Substitutions in an antibody Fv designed against an Aeromonas RelE/ParE family toxin

An arginine on a short strand marks one edge of this site on a type II toxin-antitoxin system RelE/ParE family toxin from Aeromonas. Beside it lies a helical surface of aliphatic and acidic side chains. The binder is an antibody Fv with a heavy chain (HC) and a light chain (LC). All structures and outcomes here are computed, so experiments might show something different.

Target sequence: MTLPVRVTATALTCLQDIEAFNAVHCGPEQAAVLVETLLTEAVAAISTNALLYRQCPATADYGLDVHERIDQKGYRVLYSVQPDAAYILLVLHQRQSIEDALYRHLILRQ

Starting design: VH: QVQLVQSGAEVKKPGASVKVSCKAFGYTFTSDRIHWVRQAPGQGLEWVGWISPDKGYARYAQKFQGRVTMTRDTSISTAYMELSRLRSDDTAVYYCARDERGGGYYLASWGQGTMVTVSS VL: DIQMTQSPSSVSASVGDRVTIACQASQYYVDLINWYQQRPGKAPQLLIYKLDNLHSGVPSRFSGSGSGTDFTLTINSLQPEDFATYYCQQALLSSRTFGGGTKLEIK

Numbering runs sequentially along each chain and follows no antibody scheme. Binder residues carry HC or LC, and residues without a prefix belong to the target.

Round 1 applies LC L51F + LC D52I to the starting design, where LC Leu51 grazes Arg6 and LC Asp52 forms a salt bridge with it. The variant is dropped, as it is predicted to bind much worse. It cannot be placed reliably on the target, so its contacts are unknown. Removing the carboxylate beside Arg6 is a plausible cause, although the added ring may contribute.

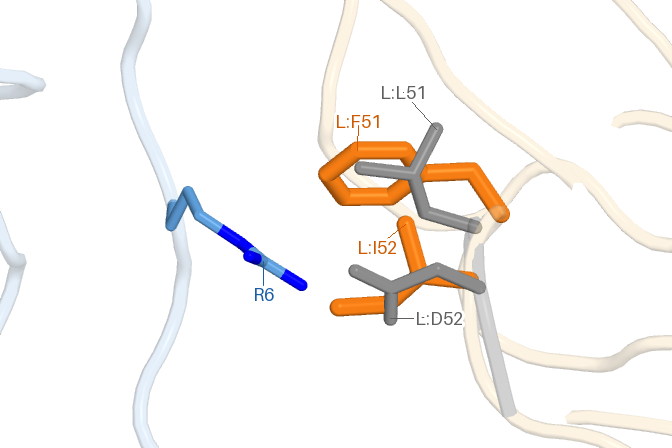
LC L51F + LC D52I near Arg6, with the variant laid onto the earlier pose, old side chains in gray, new ones in orange and the target residue in blue. In every panel, a dashed line is a polar contact in that particular model; the text counts only contacts that most of the models share.

Round 2 tests HC W50F + LC D31W. HC Trp50 lightly touches Pro28, while LC Asp31 lies against Arg6, pairs with its charge and hydrogen-bonds to the Val7 backbone. The bottom line is far poorer predicted binding. No dependable pose emerges. Tryptophan cannot reproduce the charge pairing of aspartate and may crowd the strand, but its effect is not separated from that of HC W50F.

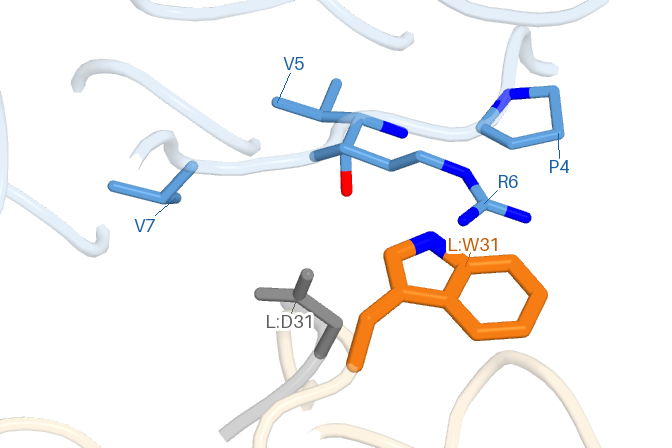
LC D31W beside Pro4, Val5, Arg6 and Val7.

Round 3 combines HC Y57F + LC L51Y, where HC Tyr57 rests on Pro28 and LC Leu51 sits at the fringe of Arg6. This binder is predicted to hold the target far more loosely. Its placement is too uncertain to give contacts. Both aromatic replacements of LC Leu51 accompany large losses, which suggests limited room there, though neither is tested alone.

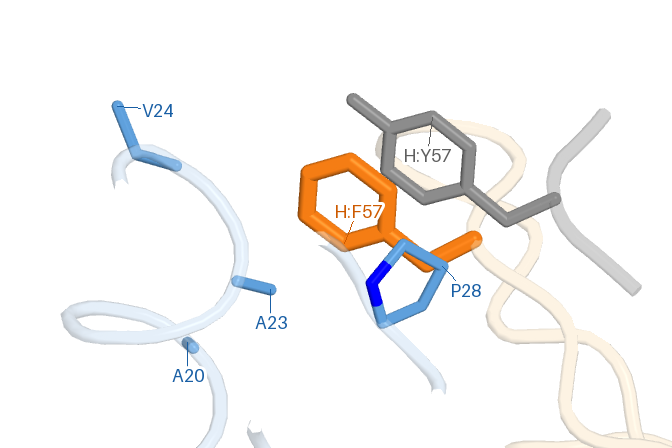
HC Y57F with Ala20, Ala23, Val24 and Pro28.

Round 4 makes the single substitution LC Y29T, at a tyrosine that only brushes Val5 and Val43. Under LC Y29T, predicted affinity moves upward, and the variant becomes the running best. Threonine brushes the same residues, while LC Ser94 gains a hydrogen bond to Glu36. The local contacts do not explain the gain, which may come from a small change in how the light chain settles.

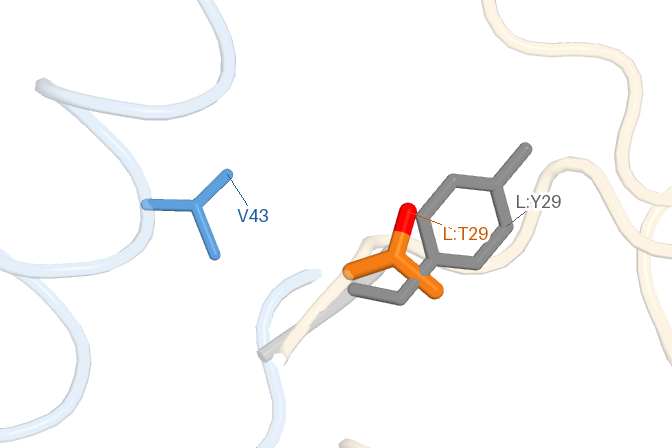
LC Y29T next to Val43.

Round 5 introduces HC R101G + LC L51A. HC Arg101 hydrogen-bonds through its backbone to Gln16, and LC Leu51 skims Arg6. Against the running best, the variant is predicted to bind more weakly. Glycine holds no steady contact, while alanine still skims Arg6. Among other shifts, LC Tyr28 loses its hold on Ser47 and the Leu3 backbone. A more flexible heavy-chain loop or a displaced light chain could be responsible.

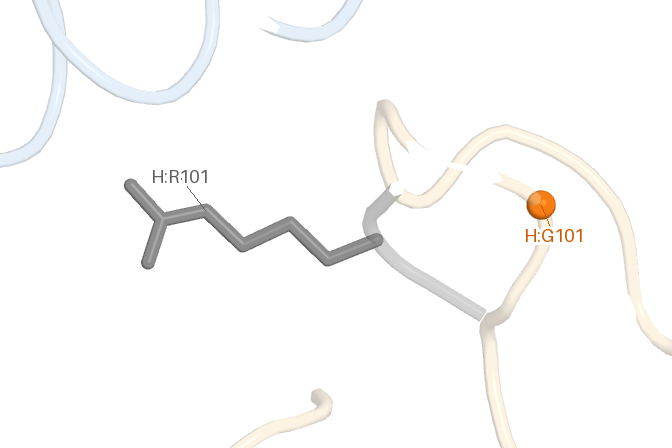
HC R101G, with the old binder laid onto the new pose and no target residue near enough to draw.

Round 6 tests HC R59K + HC Y105M. HC Arg59 forms a salt bridge with Glu29 and lies against Ala32, and HC Tyr105 rests on Gln16. Compared with the running best, the pair produces looser predicted binding. Lysine only grazes Glu29 and Ala32, methionine settles on Leu12, and LC Tyr28 and LC Leu93 lose contacts. The missing salt bridge may matter, since lysine keeps the charge of arginine without its full reach.

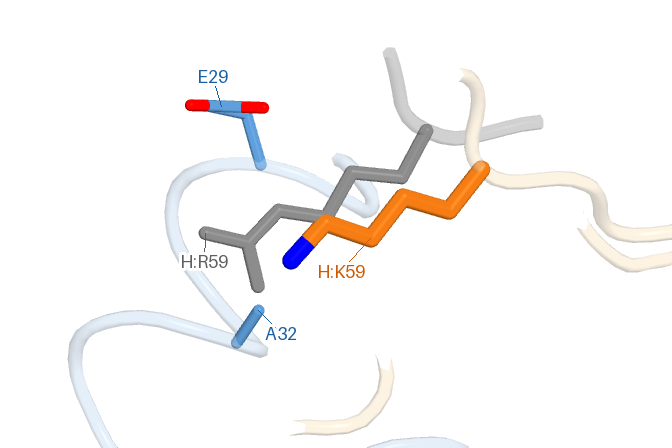
HC R59K with Glu29 and Ala32.

Round 7 applies HC R33I + LC S94K. HC Arg33 makes a salt bridge with Glu19, and LC Ser94 hydrogen-bonds to Glu36. The variant is predicted to bind worse and is set aside. Isoleucine has no stable contact, while the lysine pairs with Glu19 and bonds to Glu36 through its backbone. Supplying the positive charge from the light chain apparently does not replace the original arrangement.

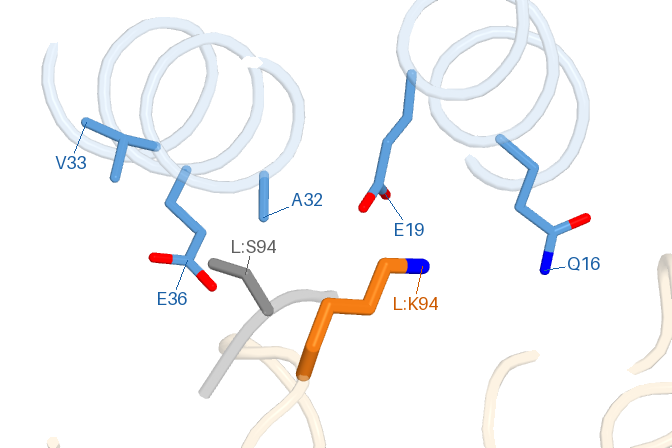
LC S94K among Gln16, Glu19, Ala32, Val33 and Glu36.

Round 8 makes HC R101K alone, at the arginine whose backbone bonds to Gln16. On balance, predicted binding is essentially unaffected, and the running best stays. Lysine keeps no steady target contact. That backbone bond therefore seems dispensable, and its loss is unlikely to explain round 5 by itself.

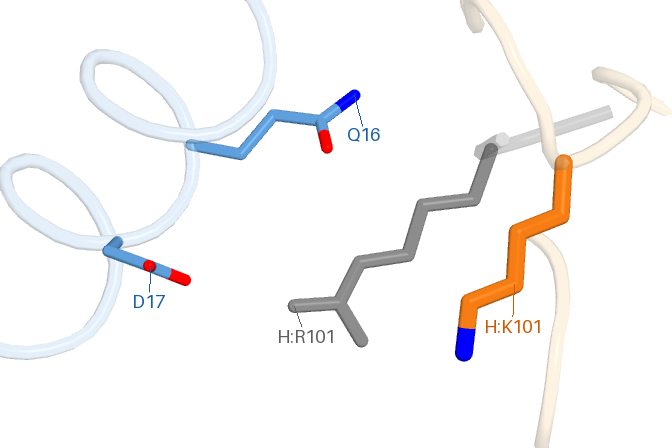
HC R101K near Gln16 and Asp17.

Round 9 combines HC G104R + LC S94K. HC Gly104 just reaches Leu12, and LC Ser94 bonds to Glu36. This binder is expected to hold the target much more loosely. Arginine still only skims Leu12, while lysine lies against Glu36 and bonds to it through the backbone. These contacts do not account for so large a loss. Both variants carrying LC S94K fare poorly, hinting that a small residue suits this position.

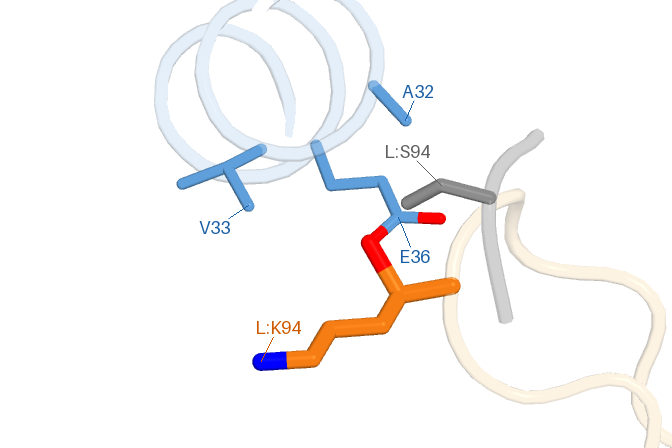
LC S94K with Ala32, Val33 and Glu36.

Round 10 tests HC D99E + LC T29Y. HC Asp99 has no stable contact with the target, and LC Thr29 brushes Val5 and Val43. Under these substitutions, computed affinity moves downward. Glutamate also lacks a stable contact, and tyrosine merely grazes Val43. The result agrees with round 4, where tyrosine is likewise less favored than threonine, although HC D99E may add an indirect effect.

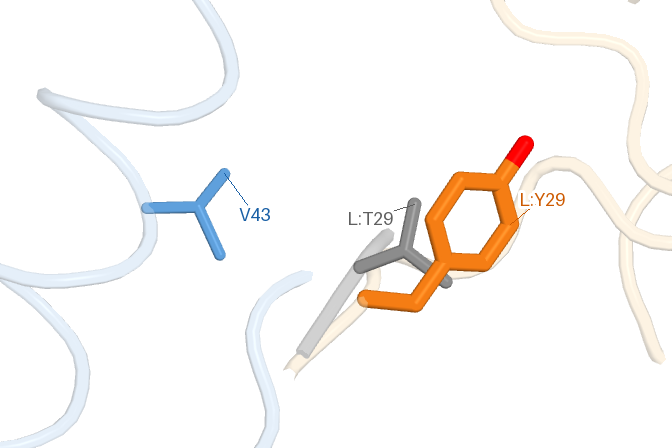
LC T29Y next to Val43.

Round 11 introduces HC Y105L + LC L93P. HC Tyr105 rests on Gln16, and LC Leu93 lies against Leu15 and Val35. Against the running best, the variant is predicted to bind more tightly, and both substitutions are carried forward. HC Leu105 meets Leu12, while LC Pro93 keeps Leu15 and Val35 and adds Glu36 and Leu39. LC Leu92 gives up Leu39, and LC Ser94 loses its bond to Glu36. The compact proline probably fits the helical surface while stiffening its loop. Methionine also reaches Leu12 in round 6, so that contact does not guarantee a gain, and neither substitution can take sole credit.

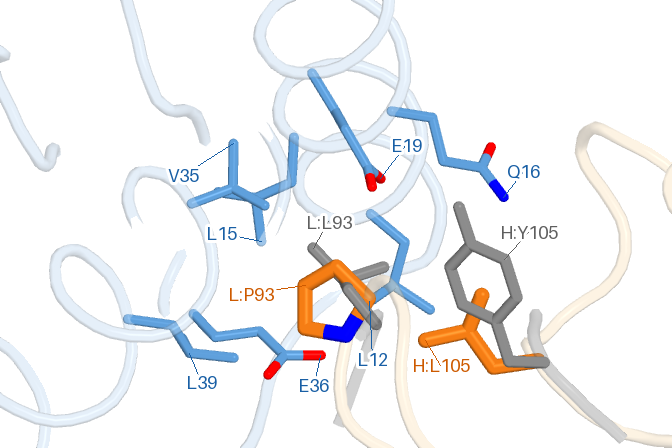
HC Y105L + LC L93P with Leu12, Leu15, Gln16, Glu19, Val35, Glu36 and Leu39.

Round 12 applies LC T29F + LC V30G. LC Thr29 lightly touches Val5 and Val43, while LC Val30 sits against Val5, Val7 and Val43. Compared with the running best, the pair produces tighter modelled binding and is retained. Phenylalanine lies on Thr40, and glycine only brushes Val5 and Val43. LC Tyr28 exchanges its contacts with Thr2, Leu3 and Ser47 for a hydrogen bond to the Val5 backbone, while HC Arg33 gains contact with Gln16 and HC Arg101 with Thr13. Glycine may let the loop rearrange and seat a ring where tyrosine finds little purchase, although the absent hydroxyl could also matter.

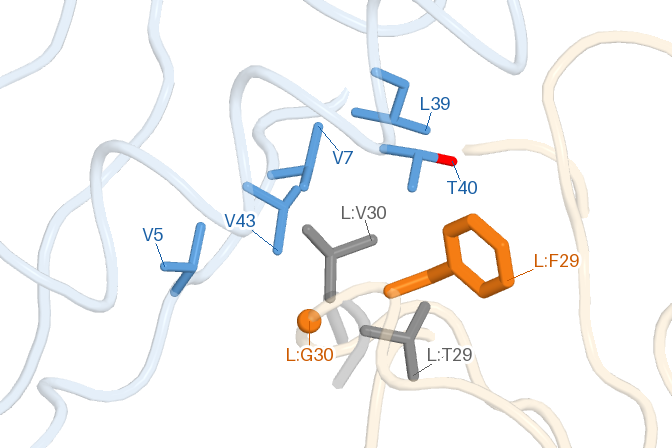
LC T29F + LC V30G with Val5, Val7, Leu39, Thr40 and Val43.

Round 13 tests HC W50Y + LC Y28I. HC Trp50 grazes Glu19, and LC Tyr28 bonds to the Val5 backbone and rests on Val43. The variant shows no clear predicted gain or loss and is not adopted. HC Tyr50 hydrogen-bonds to Glu19, LC Ile28 meets Val43 and Ala44, and HC Arg59 pairs with Glu29. Losses at Val5, Thr13, Gln16 and Thr40 plausibly offset these additions.

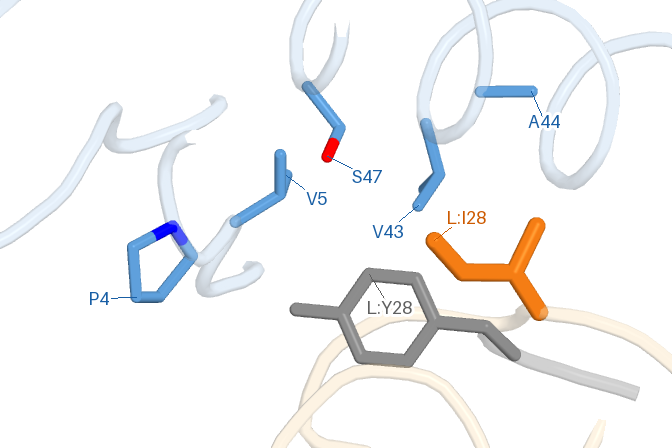
LC Y28I with Pro4, Val5, Val43, Ala44 and Ser47.

Round 14 makes LC N53T, at an asparagine on the margin of Arg6. The upshot is practically unchanged predicted binding, so the running best stands. Threonine has no steady contact, and contacts elsewhere are both gained and lost. The position appears peripheral.

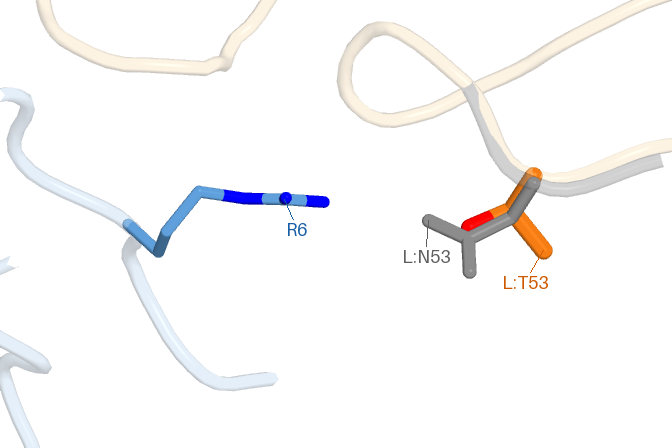
LC N53T near Arg6.

Round 15 combines HC L105V + LC P93Y. HC Leu105 lies against Leu12 and Gln16, while LC Pro93 contacts Leu15, Val35, Glu36 and Leu39 and bonds through its backbone to Gln16. This binder is predicted to hold the target far more loosely. Valine retains only Leu12 and tyrosine only Glu36, although LC Leu92 now reaches Leu39 and Thr40. Tyrosine is probably too large for the niche that proline fills, and the shorter valine may add to the loss.

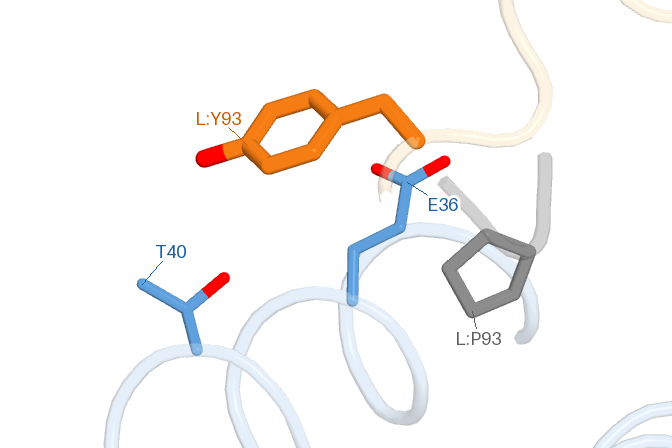
LC P93Y with Glu36 and Thr40, the old binder laid onto the new pose.

The overall best is the design from round 12, which differs from the start by HC Y105L + LC Y29F + LC V30G + LC L93P. It is predicted to bind far better than the starting design, and its interface is modelled with confidence.

Final design: VH: QVQLVQSGAEVKKPGASVKVSCKAFGYTFTSDRIHWVRQAPGQGLEWVGWISPDKGYARYAQKFQGRVTMTRDTSISTAYMELSRLRSDDTAVYYCARDERGGGLYLASWGQGTMVTVSS VL: DIQMTQSPSSVSASVGDRVTIACQASQYFGDLINWYQQRPGKAPQLLIYKLDNLHSGVPSRFSGSGSGTDFTLTINSLQPEDFATYYCQQALPSSRTFGGGTKLEIK

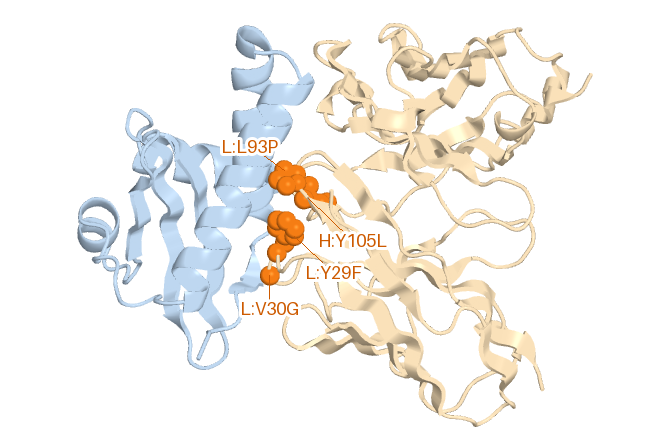
The final complex, with the target in pale blue, the binder in pale orange and side chains that differ from the start as orange spheres.

The predictions favor a binder with compact nonpolar residues on the helices and complementary charges around them. LC Pro93 covers Leu15, Val35 and Leu39, while HC Leu105 and LC Leu32 meet Leu12. Acidic LC Asp31 and LC Asp52 engage Arg6, and HC Arg33 pairs with Glu19. Arginine is also retained at HC Arg59, near Glu29 and Ala32, and the small polar LC Ser94 and LC Ser95 bond to Glu36. LC Phe29 is favored on Thr40 when LC Gly30 accompanies it, whereas HC Arg101 and LC Asn53 tolerate conservative changes. The predictions argue against removing the charged partners of Arg6 or Glu19, and against replacing LC Leu51 or LC Pro93 with an aromatic residue or LC Ser94 with lysine. Most of these preferences come from paired substitutions, so the share of each position remains an inference.